Biochemist: The target is a polyketide synthase from Streptomycetaceae, possibly a single domain of it: MSTDSLTTLRGELATMSGDEAIVLIEDKVAELAAAVLHTSVDRIDRTSRLDLLGIDSLMFLELSTALHRHLGCDIPTLELMGAAHLPDIAKRALHRIQRPGSPDPTTTVAVPERSEHA

The starting antibody Fv, numbered sequentially along its heavy (HC) and light (LC) chains, is: VH: EVQLVESGGGLVKPGGSLRLSCAASGFLFDFYAMHWVRQAPGKGLEWVSSINSSGSRIYYADSVKGRFTISRDNSGNSLFLQMNSLRVEDTAVYYCARIFVSSSSGPYYIHRVNWGQGTLVTVSS VL: QSVLTQTPSASGTPGQRVTISCSGSRSNIGDNAIYWFQQFPGAAPQLLIYRDDNRPSGVPARFSGSKSDTSASLAISGLRSEDEAHYYCAALEGGNRIVVFGGGTKVTVL

Folding the sequences together gives this model.
Amino acid sequence: MSTDSLTTLRGELATMSGDEAIVLIEDKVAELAAAVLHTSVDRIDRTSRLDLLGIDSLMFLELSTALHRHLGCDIPTLELMGAAHLPDIAKRALHRIQRPGSPDPTTTVAVPERSEHA
Amino acid sequence: EVQLVESGGGLVKPGGSLRLSCAASGFLFDFYAMHWVRQAPGKGLEWVSSINSSGSRIYYADSVKGRFTISRDNSGNSLFLQMNSLRVEDTAVYYCARIFVSSSSGPYYIHRVNWGQGTLVTVSS
Amino acid sequence: QSVLTQTPSASGTPGQRVTISCSGSRSNIGDNAIYWFQQFPGAAPQLLIYRDDNRPSGVPARFSGSKSDTSASLAISGLRSEDEAHYYCAALEGGNRIVVFGGGTKVTVL
Repeated sequence: MSTDSLTTLRGELATMSGDEAIVLIEDKVAELAAAVLHTSVDRIDRTSRLDLLGIDSLMFLELSTALHRHLGCDIPTLELMGAAHLPDIAKRALHRIQRPGSPDPTTTVAVPERSEHA
Repeated sequence: EVQLVESGGGLVKPGGSLRLSCAASGFLFDFYAMHWVRQAPGKGLEWVSSINSSGSRIYYADSVKGRFTISRDNSGNSLFLQMNSLRVEDTAVYYCARIFVSSSSGPYYIHRVNWGQGTLVTVSS
Repeated sequence: QSVLTQTPSASGTPGQRVTISCSGSRSNIGDNAIYWFQQFPGAAPQLLIYRDDNRPSGVPARFSGSKSDTSASLAISGLRSEDEAHYYCAALEGGNRIVVFGGGTKVTVL
């Protein structure tokens, strides 16, 4: 995600209540998960455990890459695998986007080549 | 600042076609569903069509179904309405709108609405 | 689609309270949140009240919304000449993908 896009996202989130902000991020997370699963966002049960949705280890890597690309947040694949459901992922993403003095998108420790993502 | 700028309105004869465009800026366009809403002269607001953020879900009012096609170009921050088989009753100002609706836990709510200034479509012999 | 019915007009003098009604069914009012839009001549509508009684940032406190079983109301206290506009109620319908608008109420400041 570009610096300009992340600045725009943070600017919009700053004008929202917490309830509004989480809805926006959760809707985007569900859209990204649906793309990873090759299914419609309307077919995603957001209250379901992630393993019951059919997200495997490779798909968690794809989702982590998609979250970085589209939300500018870095959630390790192992942390995603431990999340309860999509709303939980959205809360983790929103927290990272909203961190005061948050580093730019390139400050994640030992960021690997993006090309190793599916 | 959210900006929505419609274009492509004009005068067209019944049975004709017209393509409306809406240029979006000041927000991440691919995060939001987009809508067309129209207002006939001296009349109220009428919802016409919506398209979700990815473009995978599209909805139309019964009055335009089969004649109008909504589409979006997320890389170009643009929303479109292709209007075919136009009728006199389609005469209206057409607004591009961002209507942010929750689809997550709890009841569905409109959280935010932004409108363009509208573009006039006149269908007349 | 269902119908939201508004009184076509309302008027008052500066300083008065004006109330606008929006009538419908339980399926479009009682079961749903109601929204109000303000539209000045030649301009696009703007969100005035959301989820029955909430004001967006920048909307003066003299605007208030309320809702009961099959009707909703917008009240303007301390009416000012700049409040002269059309006011529309709205609700979501059909799985929250369709927006239903009322017919509008023209408020005139005498």

Structural biologist: Every structure and binding effect we discuss is computed, not measured.

Biochemist: What does HC p.Gly26Pro + p.Phe27His + p.Ser102Arg + p.Ser104Ala do?

Structural biologist: Predicted binding is greatly reduced. HC Ser102 originally rests against target Val23, while the other three only graze the target. The variant has no reliable pose, so no single swap can be blamed.

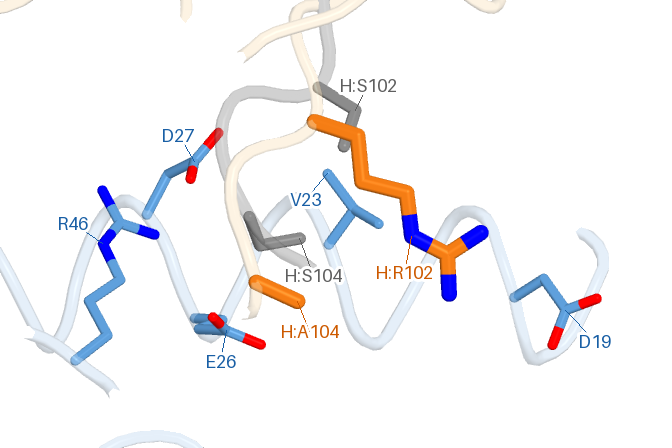
HC p.Ser102Arg + p.Ser104Ala near target Val23 and Glu26, with old side chains gray, new ones orange and target residues blue. Throughout, dashed lines are the polar contacts of just the one model drawn; the text counts only contacts that most of the models share.

Biochemist: And HC p.Tyr32Val + p.Ser53His?

Structural biologist: A large predicted loss, with no dependable pose. In the reference, our best design so far, HC Tyr32 hydrogen-bonds to target Glu12 and lies against Leu24, and HC Ser53 bonds to target Glu31. Losing either hydroxyl could matter.

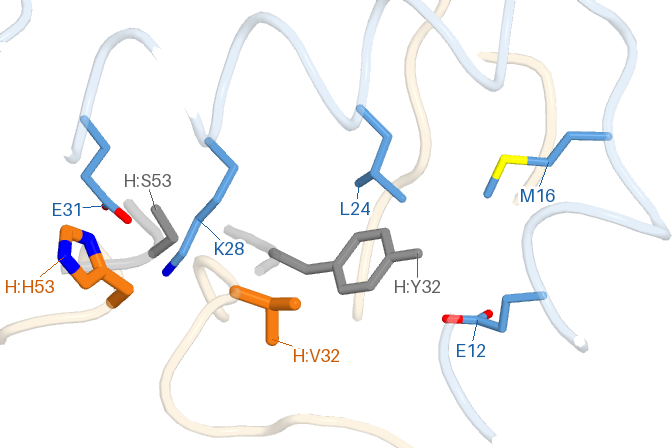
HC p.Tyr32Val + p.Ser53His, overlaid on the earlier pose, near target Glu12, Leu24 and Glu31.

Biochemist: What about HC p.Arg98Lys?

Structural biologist: Predicted binding is reduced. Arginine forms a salt bridge with target Glu12, whereas lysine makes no lasting contact. Charge alone seems insufficient without arginine's reach and broad guanidinium group.

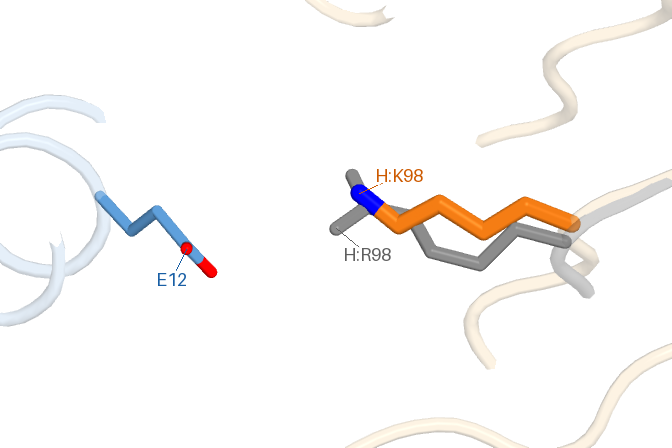
HC p.Arg98Lys beside target Glu12.

Biochemist: How does HC p.Ser54Phe fare?

Structural biologist: It brings a predicted loss. Phenylalanine still touches target Glu31, but the backbone hydrogen bond there disappears and the pose moves. A bulky nonpolar ring probably suits this acidic spot poorly.

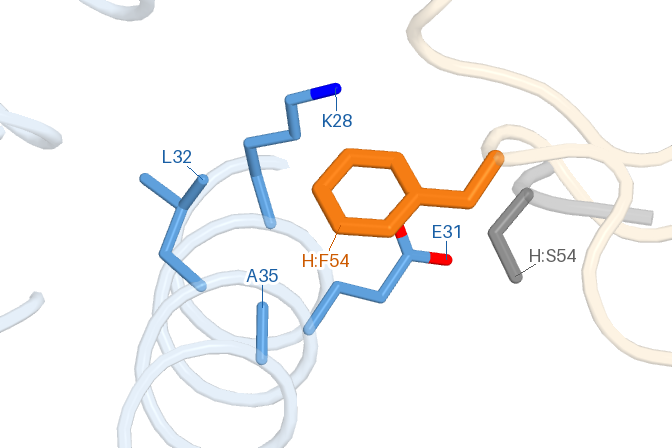
HC p.Ser54Phe near target Lys28 and Glu31.

Biochemist: And HC p.Ser102Gln?

Structural biologist: Predicted binding is sharply reduced. Glutamine keeps the contact with target Val23, but the binder repositions and HC Ser103 loses its hydrogen bond to target Asp27. That suggests little room for a longer side chain.

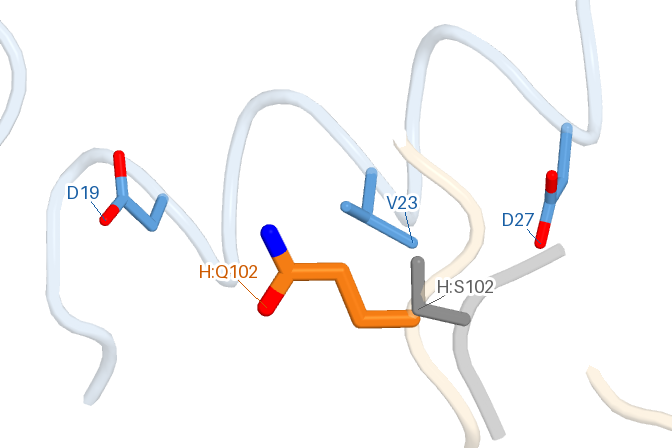
HC p.Ser102Gln near target Val23 and Asp27.

Biochemist: What follows from HC p.Leu28Pro + p.Arg98Tyr?

Structural biologist: A predicted loss. HC Leu28 lies along target Ser5, Thr8 and Leu9; proline meets Leu9 and Glu12 instead. HC Tyr98 cannot replace the Glu12 salt bridge, and the altered pose puts HC's partner chain at a possible disadvantage, with LC Arg97 near the like-charged target Arg46. Any of these could contribute.

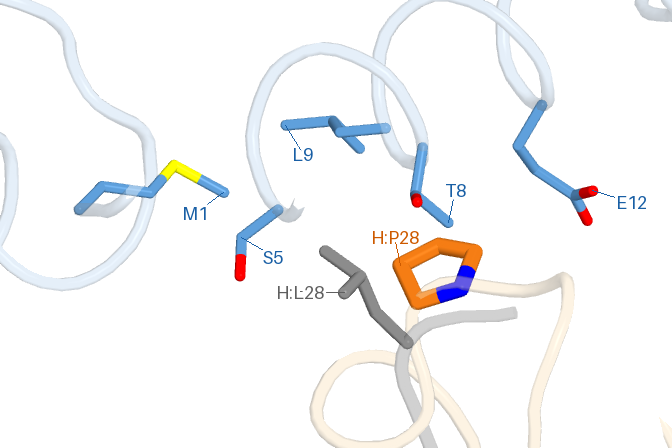
HC p.Leu28Pro near target Ser5, Thr8, Leu9 and Glu12.

Biochemist: What about HC p.Ser105Ala + p.His111Tyr?

Structural biologist: Predicted binding is improved, and this becomes the reference. HC Tyr111 keeps histidine's contact with target Glu20 and adds Val23, which HC Ser102 releases. HC 105 has no stable contact either way. The larger ring plausibly covers more nonpolar surface, though neither swap is tested alone.

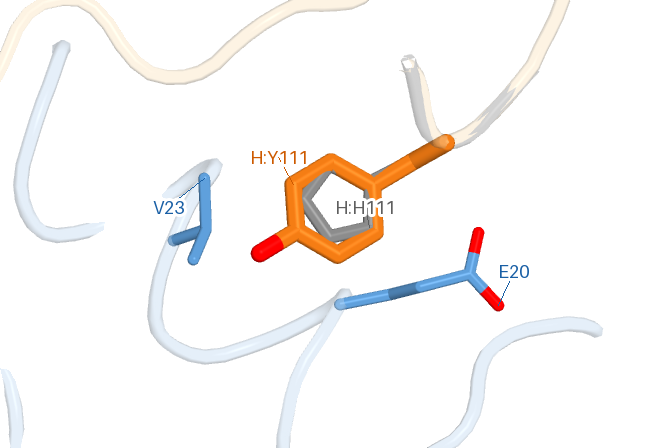
HC p.His111Tyr beside target Glu20 and Val23.

Biochemist: And LC p.Asp52Asn?

Structural biologist: Predicted binding is reduced. Neither residue holds a target contact, yet HC Ser103 loses hydrogen bonds to target Asp27 and Arg46. The effect may be indirect, through the positioning of CDR-H3.

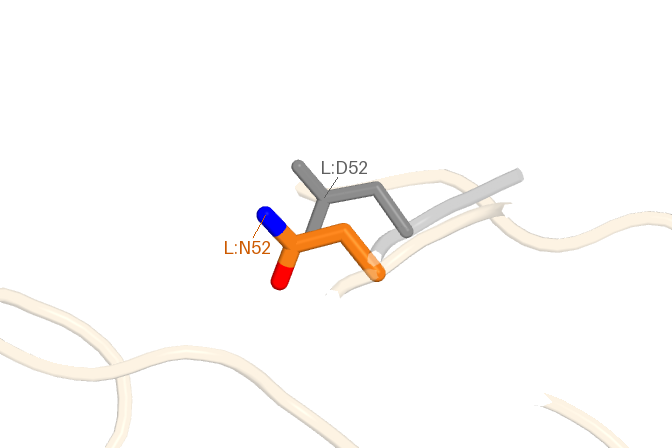
LC p.Asp52Asn, with no target residue close enough to show.

Biochemist: What does HC p.Ser54Asn do?

Structural biologist: It gives a predicted gain and is carried forward. Serine only brushes target Glu31 in the current reference, while asparagine settles against it. A modest polar extension apparently fits where phenylalanine does not.

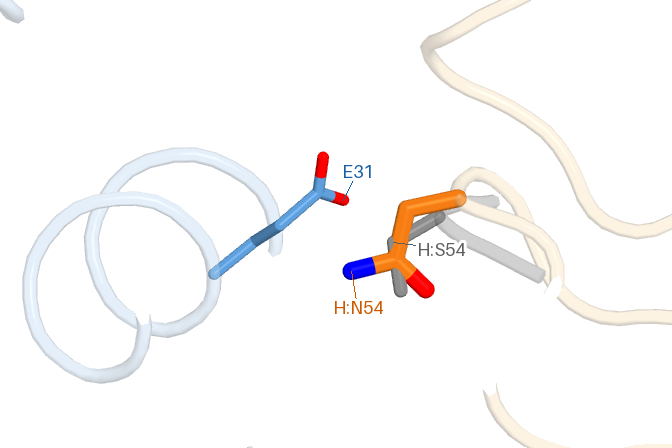
HC p.Ser54Asn beside target Glu31.

Biochemist: How about HC p.Ser104Tyr + p.Arg112Ser?

Structural biologist: The pair yields a predicted loss. HC 104 goes from skimming target Arg46 to covering Ile22 and Val23, and HC Ser102 gains a bond to target Asp27. But HC 112 gives up its salt bridge with target Glu20 and hydrogen bonds to Thr15, which may outweigh those additions.

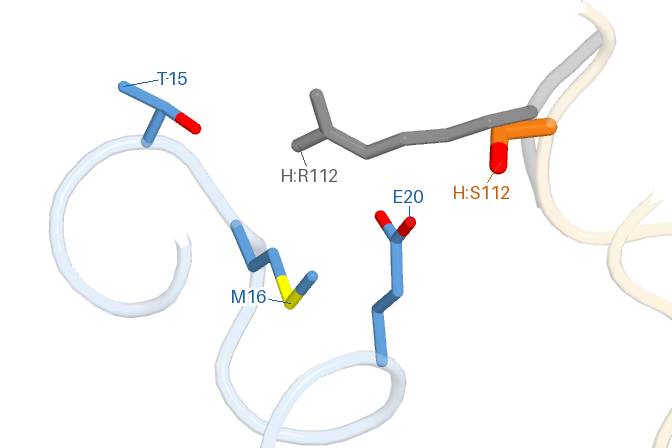
HC p.Arg112Ser near target Thr15, Met16 and Glu20.

Biochemist: And HC p.Leu28Phe + p.Phe31Tyr + p.Ser103Asn + LC p.Arg97Lys?

Structural biologist: Predicted binding is heavily reduced, and the pose is uncertain. In the reference, HC Phe31 nestles among target Leu24, Lys28 and Leu71, and HC Leu28 lies by target Leu9; the other two make only glancing contacts. Crowding that largely nonpolar patch is one possible cause.

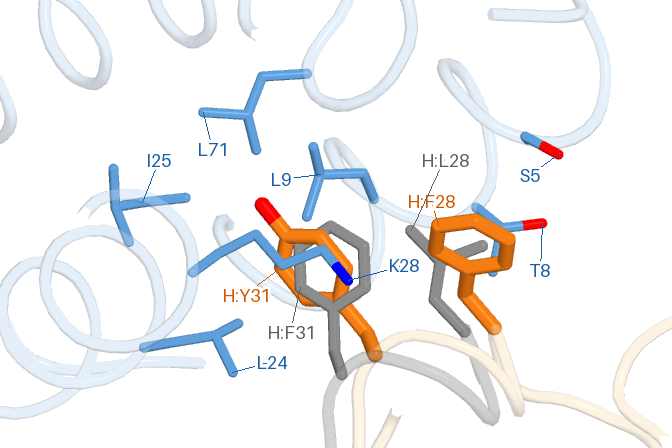
HC p.Leu28Phe + p.Phe31Tyr, overlaid on the earlier pose, near target Leu9, Leu24, Lys28 and Leu71.

Biochemist: What happens with HC p.Tyr32Arg?

Structural biologist: There is a large predicted loss, and no trustworthy pose. Arginine might pair with target Glu12, but tyrosine both bonds to that carboxylate and sets a ring against Leu24. With the earlier valine result, this suggests the dual role matters.

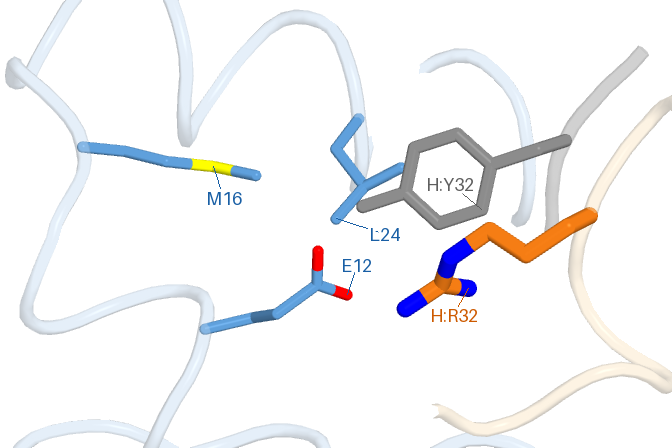
HC p.Tyr32Arg, overlaid on the earlier pose, near target Glu12 and Leu24.

Biochemist: And HC p.Ser104Tyr + p.Ala105Gly?

Structural biologist: Predicted binding is reduced. HC Tyr104 gains target Ile22, Val23 and Glu26, while HC 105 stays out of contact. The contacts don't explain the loss; glycine might loosen the loop.

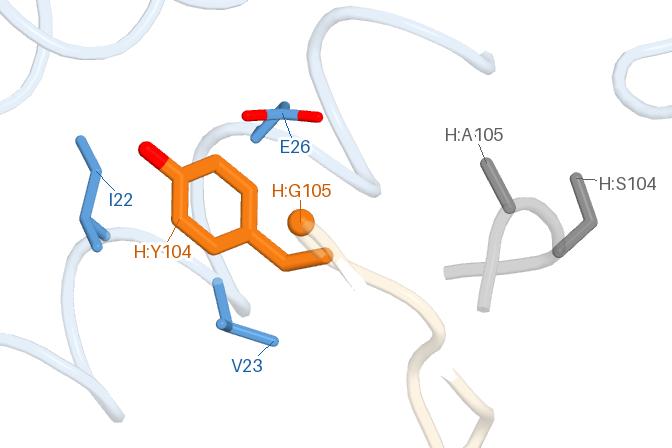
HC p.Ser104Tyr + p.Ala105Gly near target Ile22, Val23 and Glu26, with the old binder overlaid on the new pose.

Biochemist: What about HC p.Leu28Ala + p.Ala33Gly + p.Phe100Trp + p.Ser104Tyr?

Structural biologist: Predicted binding is improved, making this the reference. HC Trp100 keeps phenylalanine's contacts with target Glu20, Val23 and Leu24 and adds Met16. HC Tyr104 again covers target Ile22, Val23 and Glu26. HC Ala28 releases target Ser5 and Thr8, keeps Leu9 and makes a backbone hydrogen bond to Glu12. HC 33 remains out of contact.

Elsewhere, HC Ser102 and Tyr108 gain hydrogen bonds to target Asp27 and Asp42, respectively, while HC Asp30 loses its salt bridge to target Lys28, and HC Arg57 and Tyr111 lose some packing. Broader nonpolar coverage may explain the gain, but the credit belongs to the set.

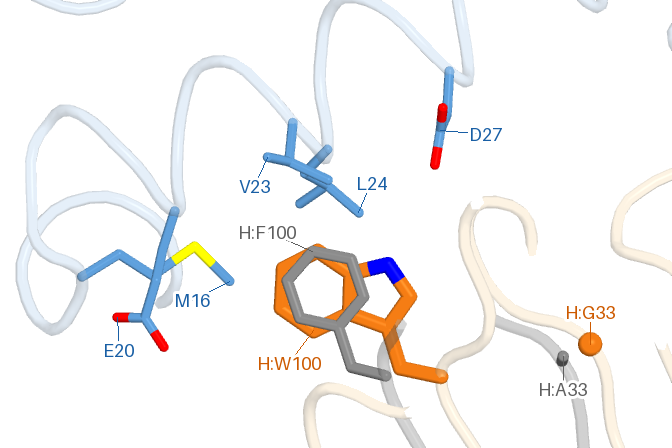
HC p.Phe100Trp + p.Ala33Gly near target Met16, Glu20, Val23 and Leu24.

Biochemist: And HC p.Phe27His + p.Phe31Leu?

Structural biologist: That is a predicted loss. HC 27 grazes target Thr8 and Glu12 either way. HC Leu31 retains target Leu24 and Lys28 but loses Leu9 and Leu71, so it probably underfills the patch. New contacts with the target's tail don't make up the difference.

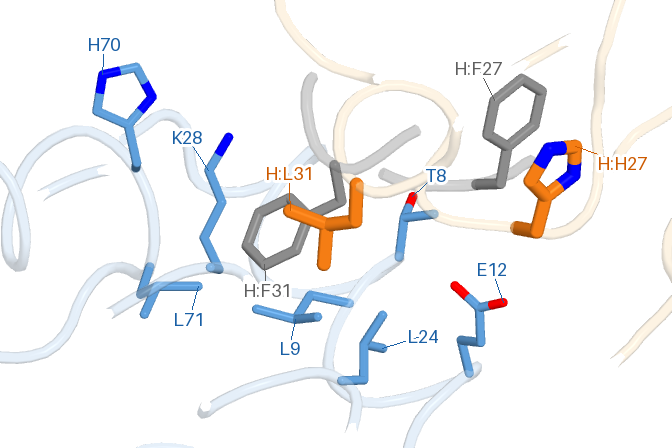
HC p.Phe31Leu + p.Phe27His near target Leu9, Leu24, Lys28 and Leu71.

Biochemist: What does HC p.Tyr59Phe do?

Structural biologist: Predicted binding is essentially unchanged, so the reference stays. Neither ring engages the target steadily. HC Arg57 loses its hydrogen bond to target Ser40 and contacts appear with the target's tail, with little net effect.

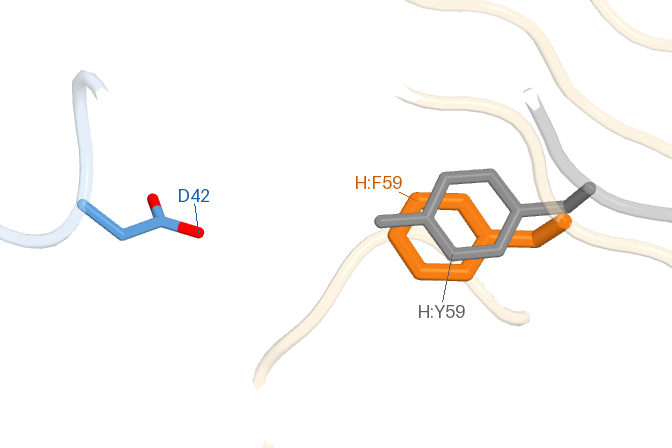
HC p.Tyr59Phe near target Asp42.

Biochemist: And HC p.Ala28Leu + p.Gly33Ala + p.Trp100Ser + p.Tyr104Ser?

Structural biologist: Predicted binding is greatly reduced. HC Leu28 regains target Ser5 and Thr8, and HC Ala33 stays clear. HC Ser100 loses all of tryptophan's contacts, the pose moves, and HC Ser102 and Ser104 bond to target Asp19 instead of their former partners. Three swaps simply restore earlier residues, which points to the missing ring at HC 100 as a major cause.

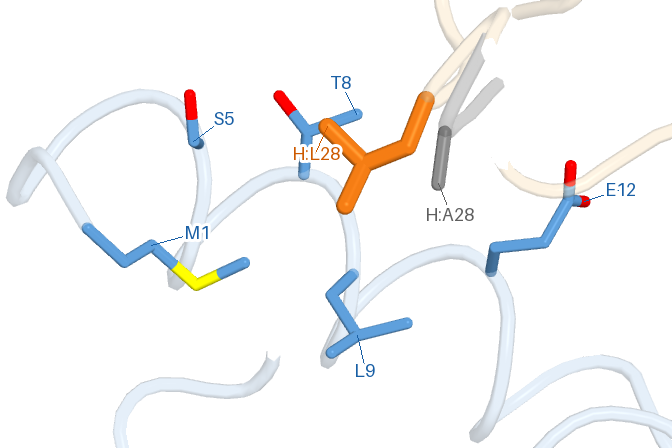
HC p.Ala28Leu near target Ser5, Thr8, Leu9 and Glu12.

Biochemist: Which design is best overall?

Structural biologist: The one from the step introducing HC Trp100. It carries HC p.Leu28Ala + p.Ala33Gly + p.Ser54Asn + p.Phe100Trp + p.Ser104Tyr + p.Ser105Ala + p.His111Tyr, with a confidently modelled interface and greatly improved predicted binding over the start.

Its sequence is: VH: EVQLVESGGGLVKPGGSLRLSCAASGFAFDFYGMHWVRQAPGKGLEWVSSINSNGSRIYYADSVKGRFTISRDNSGNSLFLQMNSLRVEDTAVYYCARIWVSSYAGPYYIYRVNWGQGTLVTVSS VL: QSVLTQTPSASGTPGQRVTISCSGSRSNIGDNAIYWFQQFPGAAPQLLIYRDDNRPSGVPARFSGSKSDTSASLAISGLRSEDEAHYYCAALEGGNRIVVFGGGTKVTVL

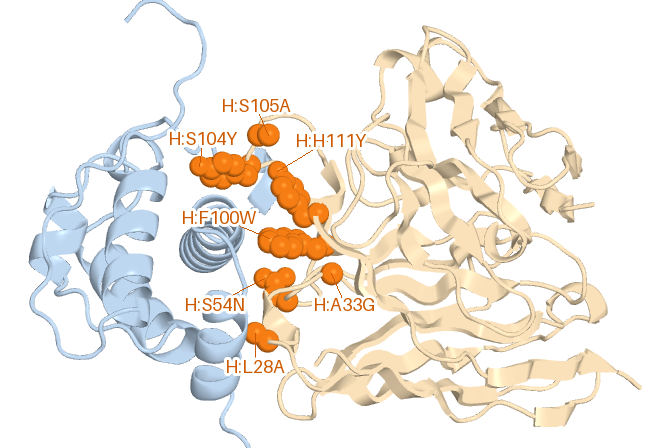
The final complex, with the target pale blue, the binder pale orange and side chains that differ from the start as orange spheres.

Biochemist: So what does this target want from a binder?

Structural biologist: The predictions favor aromatic rings over its nonpolar helical surface: HC Phe31 against target Leu9, Leu24 and Leu71, HC Trp100 across target Met16, Val23 and Leu24, and HC Tyr111 on target Val23. HC Tyr104 adds coverage but accompanies a gain in only one combination.

Around that core, they favor well-matched partners for the target's acids: HC Tyr32 and Arg98 for Glu12, HC Arg112 for Glu20, a small HC Ser102 for Asp27, and polar HC Ser53 and Asn54 for Glu31. HC Tyr108 and LC Arg97 also engage target Asp42.

They argue against shrinking the central rings, adding bulk at HC 102 or a ring at HC 54, replacing HC Tyr32, and treating lysine as equivalent to HC Arg98. Even neutralizing LC Asp52, which has no steady target contact, carries a predicted cost.